User: The target is an X8 domain-containing protein from fabids.

Target sequence: MNSEPYKGKIWCLVAKGPNRSEVRSALSYASSQGNKTCDPIQLGKRCHKPDSVTWHASYEFSSYWTQFRWSGGTCYFNGLATQAVKYPSYGSCKFPSATL

Starting minibinder sequence: MSYPDRLFKSFLAIFIALVKAGLSEEEIKDIMSDLVDEATHEFLTEDFSEEALKEFAELMSELQKIMEDYFERVNNQ

The two are predicted to dock like this:
């Protein structure tokens, strides 16, 4: 089944080495545009831990992109984000994904 | 000792050193946040197990609680 060309899920994660302040600004922007896209990263929610802007922004960029992929939304965020074919998950924290 | 446990112990040692060096609460929190964030990026981009990520997330939360409890005690003196 899975020996075929990749047609699975894709995520939008924070790129390597970005400035934390810029990532936080991009996180705020994506959150302001999305419909409840950042709810799971709030304090006490299933994707809050670890409390790191890189973790939170990677969740939000993936959620934002899933929500807006077909409406002109991109996985770019001024070079702060990159596409990935996997992400680490744990427990109930699952990142939303696009499908290619 | 697991890699998340080694990170936790190292970061805790760094926190203690920064306190002893006399840095302000704001300076210490900024430095510690950068360390945790860089480690988080490693877990996002490297091939770690779900169990290792869970342990990391739990230990970073414990580190945060230790730091918050410390500053609360100092600020209430």
């Amino acid at each position: 089944m899975n020996s075929e060309p990749y047609k699975g899920k894709i995520w939008c994660l924070v790129a390597k080495g970005p400035n934390r302040s810029e990532v936080r600004s991009a996180l705020s922007y994506a959150s302001s545009q999305g419909n409840k896209t950042c709810d799971p990263i709030q304090l006490g929610k299933r994707c809050h831990k670890p409390d790191s802007v890189t973790w939170h922004a990677s969740y939000e960029f993936s959620s934002y992109w899933t929500q807006f992929r077909w409406s002109g939304g991109t996985c770019y965020f001024n070079g702060l984000a990159t596409q990935a074919v996997k992400y680490p998950s744990y427990g109930s924290c699952k990142f939303p994904s696009a499908t290619l | 000792m697991s890699y998340p446990d080694r990170l936790f112990k190292s970061f805790l040692a760094i926190f203690i050193a920064l306190v002893k060096a006399g840095l302000s609460e704001e300076e210490i929190k900024d430095i510690m946040s950068d360390l945790v964030d860089e480690a988080t990026h490693e877990f996002l981009t490297e091939d770690f197990s779900e169990e290792a990520l869970k342990e990391f997330a739990e230990l970073m939360s414990e580190l945060q609680k230790i730091m918050e409890d410390y500053f609360e005690r100092v600020n209430n003196q």

Advisor: All structures and outcomes here are a model's predictions, with no experimental confirmation.

User: The first round changes the binder by p.Ser33Ala + p.Leu53Arg. What happens?

Advisor: The result is expected to be a stronger binder, and both changes carry forward. Ala33, in helix 2, sits closer against target Arg20. In helix 3, Leu53 lies against target Trp55 and Tyr90, whereas Arg53 keeps the Tyr90 contact and hydrogen-bonds to the target backbone at Tyr87, Pro88 and Ser89. Arginine's long donor side chain plausibly suits that loop, though either change could contribute.

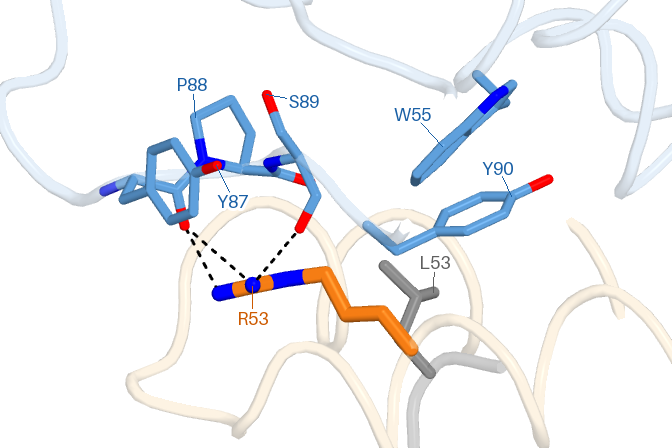
p.Leu53Arg beside target Trp55 and Tyr87 to Tyr90, with the old side chain gray, the new orange and target residues blue. Each close-up shows one of several predicted models, with close polar atoms joined by dashes; the text follows the consensus of the predictions, so the two can differ.

User: What about p.Asp30Asn + p.Ser61Asp?

Advisor: Against the best design so far, this is less likely to bind, by the model. Asp61 gains a salt bridge to target Lys49, but neutral Asn30 gives up the one to target Arg20, and binder Ala33 loses contact there too. The loss may outweigh the gain.

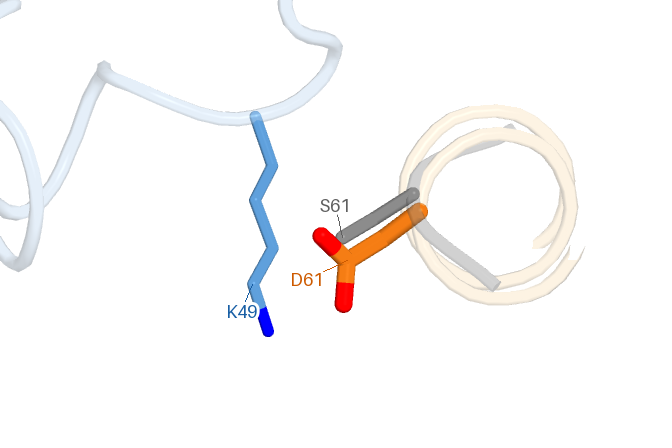
p.Ser61Asp beside target Lys49.

User: And p.Arg53Gln + p.Gln64Tyr?

Advisor: A weaker binder is expected. The shorter Gln53 still touches target Pro88 but loses the hydrogen bonds to that loop. Farther along helix 3, Tyr64 rests against target Asp51 without glutamine's bond to its backbone. Either loss could matter.

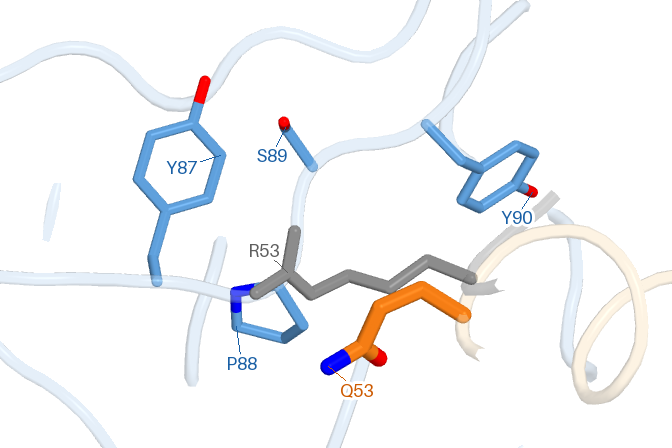
p.Arg53Gln beside target Tyr87 to Tyr90.

User: How does p.Arg53Tyr + p.Ala57Asp fare?

Advisor: The model makes it far less likely to bind and cannot place it reliably. Tyrosine replaces the arginine that bonds to the target loop, while aspartate puts charge where little Ala57 meets target Lys49 and Tyr90. Without a dependable structure, the cause stays open.

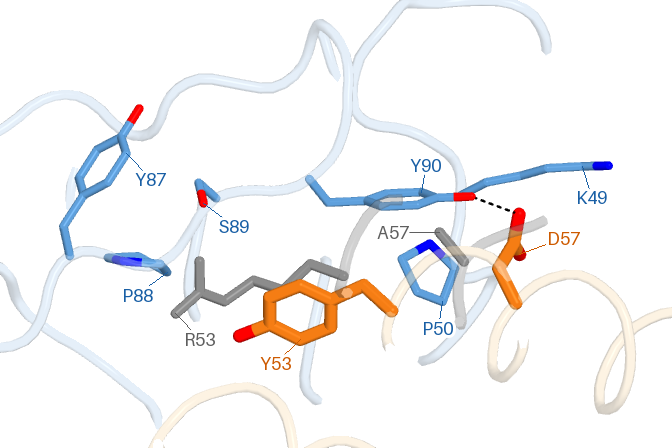
p.Arg53Tyr + p.Ala57Asp near target Lys49, Pro50 and Tyr87 to Tyr90.

User: Next is p.Arg53Lys + p.Gln64Ala.

Advisor: It is about as likely to bind, by the model, and is not adopted. Lys53 retains hydrogen bonds to the target backbone at Tyr87 and Pro88, while Ala64 loses contact with target Asp51. This suggests that another long, positive side chain serves at 53, and that Gln64 is dispensable.

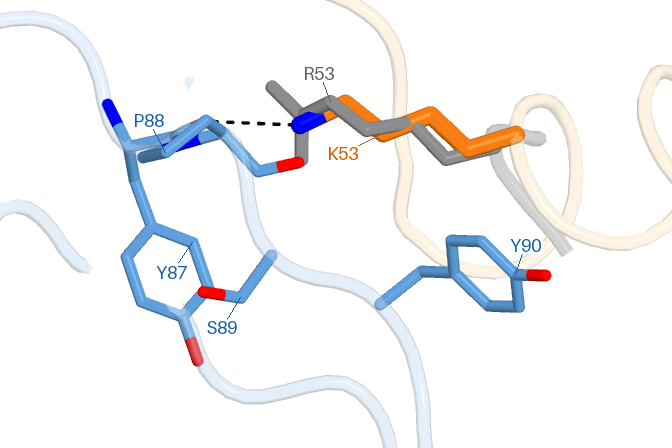
p.Arg53Lys beside target Tyr87 to Tyr90.

User: What does p.Asp37Thr + p.Arg53Phe do?

Advisor: It is expected to be a much weaker binder, with no trustworthy arrangement on the target. Asp37, in helix 2, hydrogen-bonds to target Ser52 and Thr54, which threonine may be unable to match. Phenylalanine has no side-chain donor for the target loop. Their effects cannot be separated.

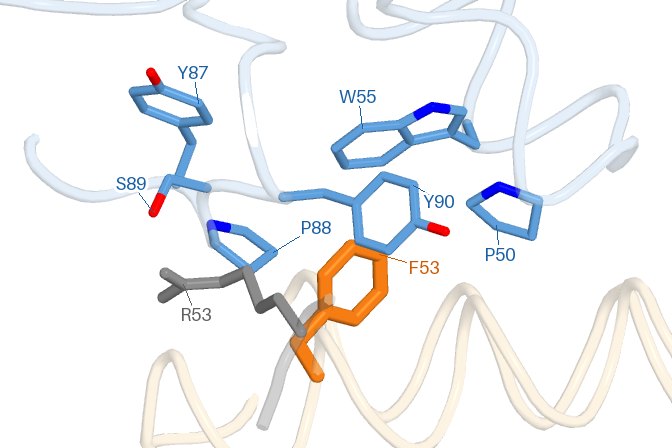
p.Arg53Phe near target Pro50, Trp55 and Tyr87 to Tyr90.

User: And p.Val36Phe + p.Phe56Ile?

Advisor: Binding becomes far less likely, by the model. Position 36 only grazes target Ser52 either way, and Ile56 loses a light touch on target Pro50. Binder Arg53 also loses its bonds to target Pro88 and Ser89. Perhaps the helices repack, since the changed residues' own contacts explain little.

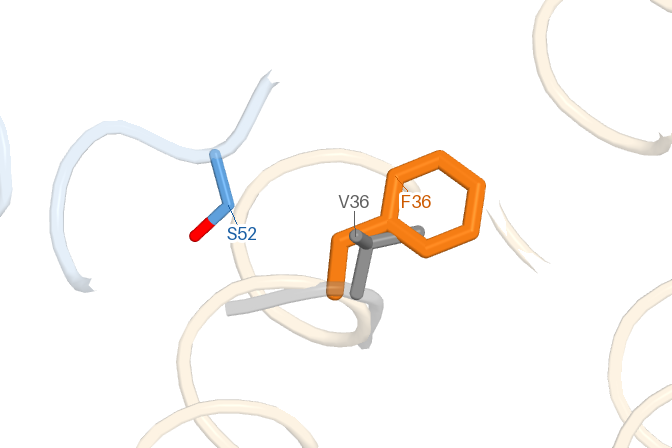
p.Val36Phe beside target Ser52.

User: What comes of p.Asp30Met + p.Val36Ile?

Advisor: This is expected to be a weaker binder. Met30 merely brushes target Arg20, where aspartate forms a salt bridge, and Ile36 stays marginal at target Ser52. Binder Asp37 picks up a bridge to Arg20 but loses a hydrogen bond to target Thr54. Again, the charge at 30 seems useful.

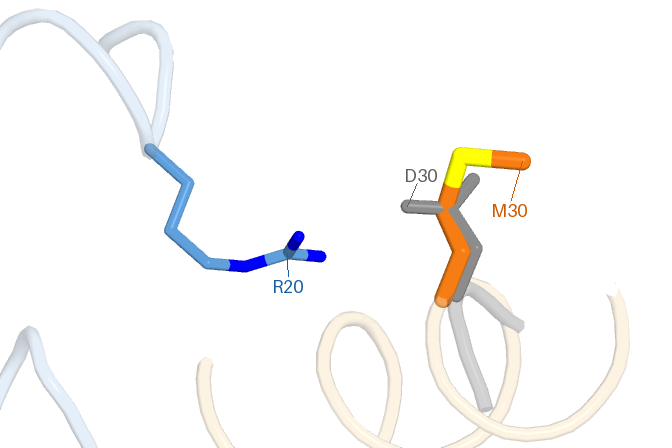
p.Asp30Met beside target Arg20.

User: How about p.Glu46Gly + p.Gln64Lys?

Advisor: The model finds this more likely to bind, making it the best design so far, with both changes kept. Lys64 trades glutamine's backbone hydrogen bond for a salt bridge with target Asp51. Gly46, in the loop between helices 2 and 3, just reaches target Lys86, where glutamate has no lasting contact. Charge pairing, loop flexibility or both could help.

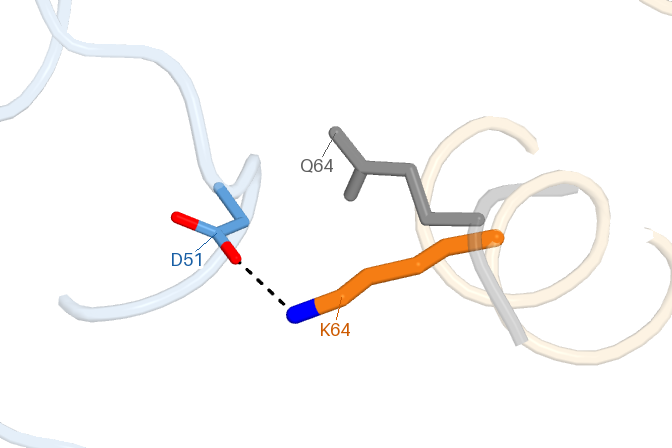
p.Gln64Lys beside target Asp51.

User: From that design, what about p.Glu50Leu + p.Arg53Glu?

Advisor: A much weaker binder is expected, and its placement is uncertain. Binder Glu50 lies against target Tyr87 and Tyr90 and hydrogen-bonds to the backbone of target Gly91, a bond leucine's side chain cannot make. Glu53 reverses the charge facing the target loop, probably a poor match for backbone carbonyls.

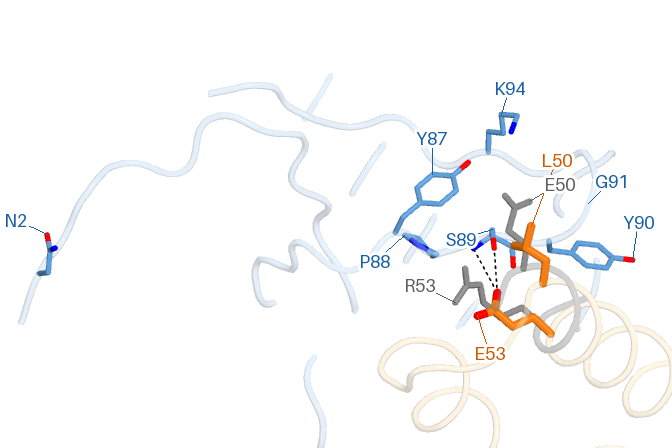
p.Glu50Leu + p.Arg53Glu near target Tyr87 to Gly91 and Lys94.

User: And p.Gly46Trp + p.Lys54Tyr?

Advisor: It is less likely to bind, by the model. Trp46 finds no stable partner, and Tyr54 rests against target Tyr90 just as lysine does. Binder Glu50 loses its bond to target Gly91. The added aromatic bulk appears to buy nothing.

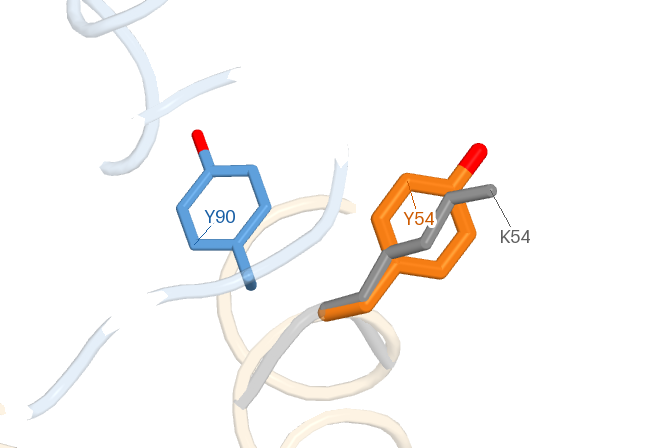
p.Lys54Tyr beside target Tyr90.

User: What happens with p.Gly46Ser + p.Lys54Ser?

Advisor: This too is expected to be a weaker binder. Ser46 loses the faint contact with target Lys86, while Ser54 still meets target Tyr90. The contacts give no clear reason, though the binder's loop may prefer glycine's freedom to bend.

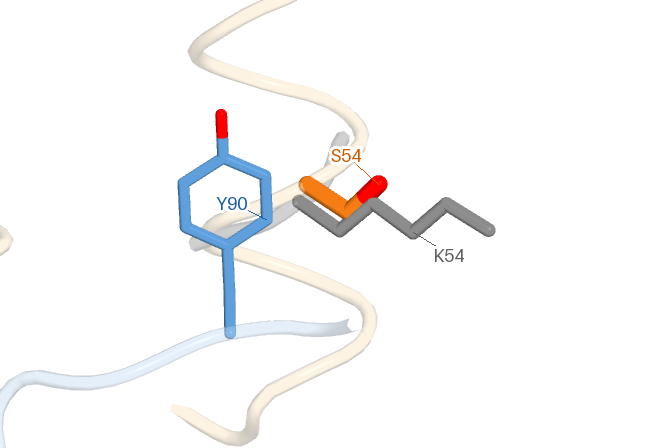
p.Lys54Ser beside target Tyr90.

User: And p.Gly46Ser + p.Asp47Met?

Advisor: By the model, it is far less likely to bind. Both loop positions only skim target Lys86, before and after, and binder Glu50 loses its bond to target Gly91. Such slight contacts leave the large drop unexplained; losing an acid near that lysine is one possibility.

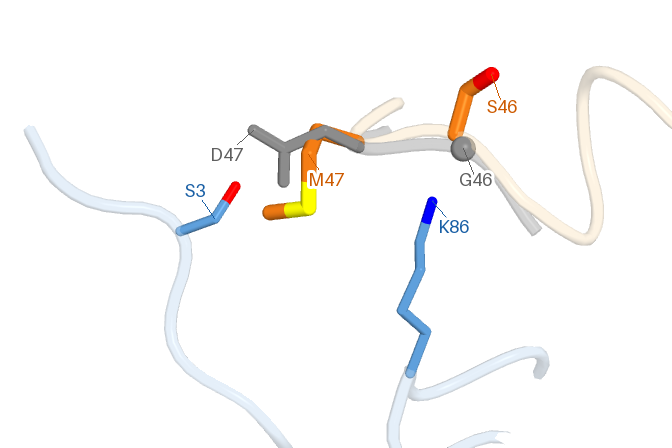
p.Gly46Ser + p.Asp47Met near target Ser3 and Lys86.

User: What follows from p.Asp47His + p.Arg53Gln?

Advisor: The expectation is a weaker binder. His47 stays at the fringe of target Lys86, while Gln53 again touches target Pro88 without arginine's hydrogen bonds. The repeat supports a role for those bonds, although glutamine is never tried alone.

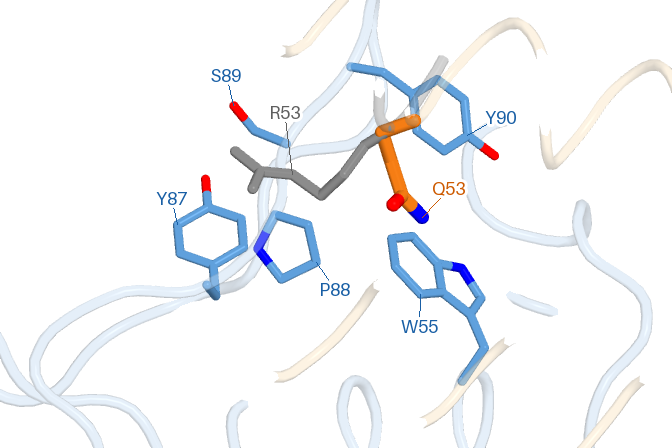
p.Arg53Gln beside target Trp55 and Tyr87 to Tyr90.

User: How does p.Asp34Asn + p.Glu50Pro do?

Advisor: The model rates it much less likely to bind. In helix 2, Asn34 reduces a salt bridge with target Arg20 to a hydrogen bond. Binder Pro50 loses glutamate's bond to target Gly91 and only brushes target Ser89 and Tyr90. Both sides of the interface seem to loosen.

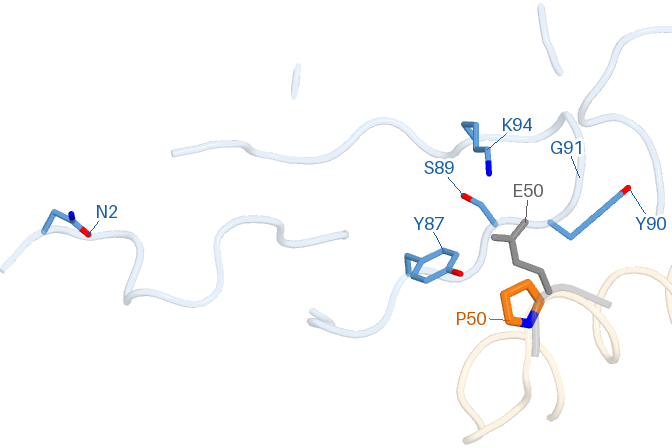
p.Glu50Pro near target Tyr87, Ser89, Tyr90 and Gly91.

User: What about p.Asp30Tyr + p.Ala57Arg?

Advisor: It is expected to be a far weaker binder, and no reliable complex emerges. Tyr30 removes an acid paired with target Arg20. Arg57 may crowd the spot where alanine fits against target Lys49, Pro50 and Tyr90.

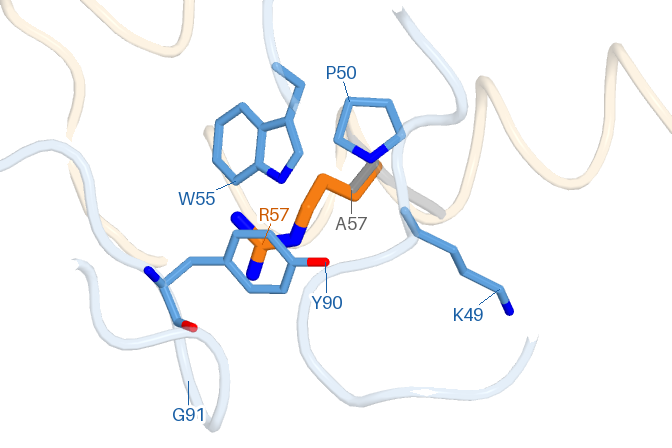
p.Ala57Arg laid onto the earlier design's pose, near target Lys49, Pro50, Trp55, Tyr90 and Gly91.

User: And p.Asp34Ala + p.Lys64Arg?

Advisor: Its chance of binding falls sharply, by the model. Arg64 preserves the salt bridge to target Asp51, but Ala34 forfeits the one to target Arg20. That makes position 34 the likelier cause, even though binder Asp37 now pairs with Arg20.

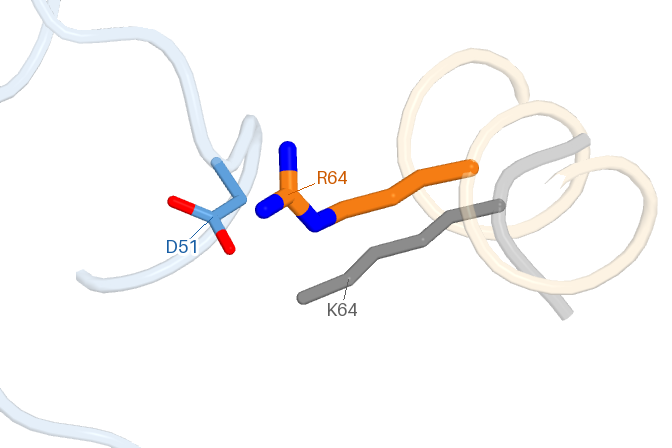
p.Lys64Arg beside target Asp51.

User: What does p.Ala33Asn + p.Asp34Gly give?

Advisor: A much weaker binder is expected. Both new residues make only glancing contact with target Arg20, losing alanine's close fit and aspartate's salt bridge. Binder Asp37 pairs with Arg20 but loses its hydrogen bonds to target Thr54, so it seems a poor stand-in. Glycine may also destabilize helix 2.

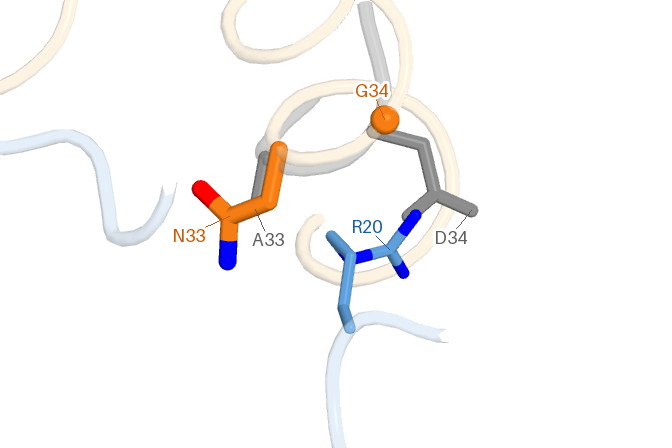
p.Ala33Asn + p.Asp34Gly beside target Arg20.

User: And p.Ala33Arg + p.Leu44Phe?

Advisor: This is far less likely to bind, by the model, which cannot settle on a placement. Arg33 would put positive charge beside target Arg20. Leu44, in helix 2, nestles among target Thr54, Trp55, Ser58 and Phe95, where phenylalanine may be too bulky. Either could be responsible.

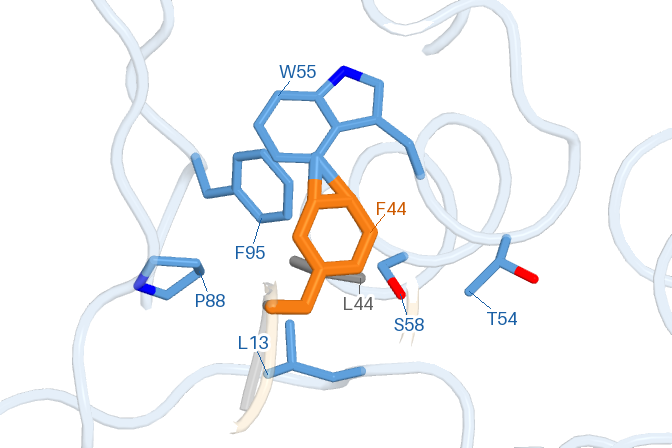
p.Leu44Phe among target Leu13, Thr54, Trp55, Ser58, Pro88 and Phe95.

User: Which design is best overall?

Advisor: The one from round nine, carrying p.Ser33Ala + p.Glu46Gly + p.Leu53Arg + p.Gln64Lys. It is expected to be a stronger binder than the start, with a confidently predicted interface.

Final sequence: MSYPDRLFKSFLAIFIALVKAGLSEEEIKDIMADLVDEATHEFLTGDFSEEARKEFAELMSELKKIMEDYFERVNNQ

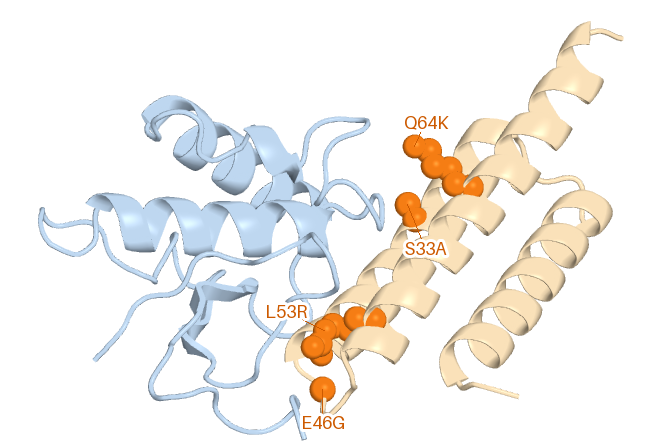
The final complex, with the target pale blue, the binder pale orange and side chains that differ from the start as orange spheres.

User: What does this target want from a binder?

Advisor: Changes always come in pairs here, so individual preferences are inferred. On binder helix 2, the predictions favor acidic Asp30 and Asp34 around target Arg20, with small Ala33 beside it. They keep Asp37 hydrogen-bonding to target Ser52 and Thr54, and Leu44 against target Trp55 and Phe95. Binder Thr40 near target Trp55, and His41 bonding to the target backbone at Val14 and Lys16, also carry the interface but are never varied.

On helix 3, they favor a long, positive donor at 53, arginine or lysine, for the target backbone around Tyr87 to Ser89. Alongside it go binder Glu50 bonding to target Gly91, Lys54 against target Tyr90, Phe56 near target Pro50, small Ala57, and Lys64 opposite target Asp51. Gly46 and Asp47 are favored in the connecting loop.

The predictions argue against removing the acids facing target Arg20, especially binder Asp34, putting aromatic, acidic or shorter polar side chains at 53, and adding bulk or charge at binder positions 33, 44 and 57.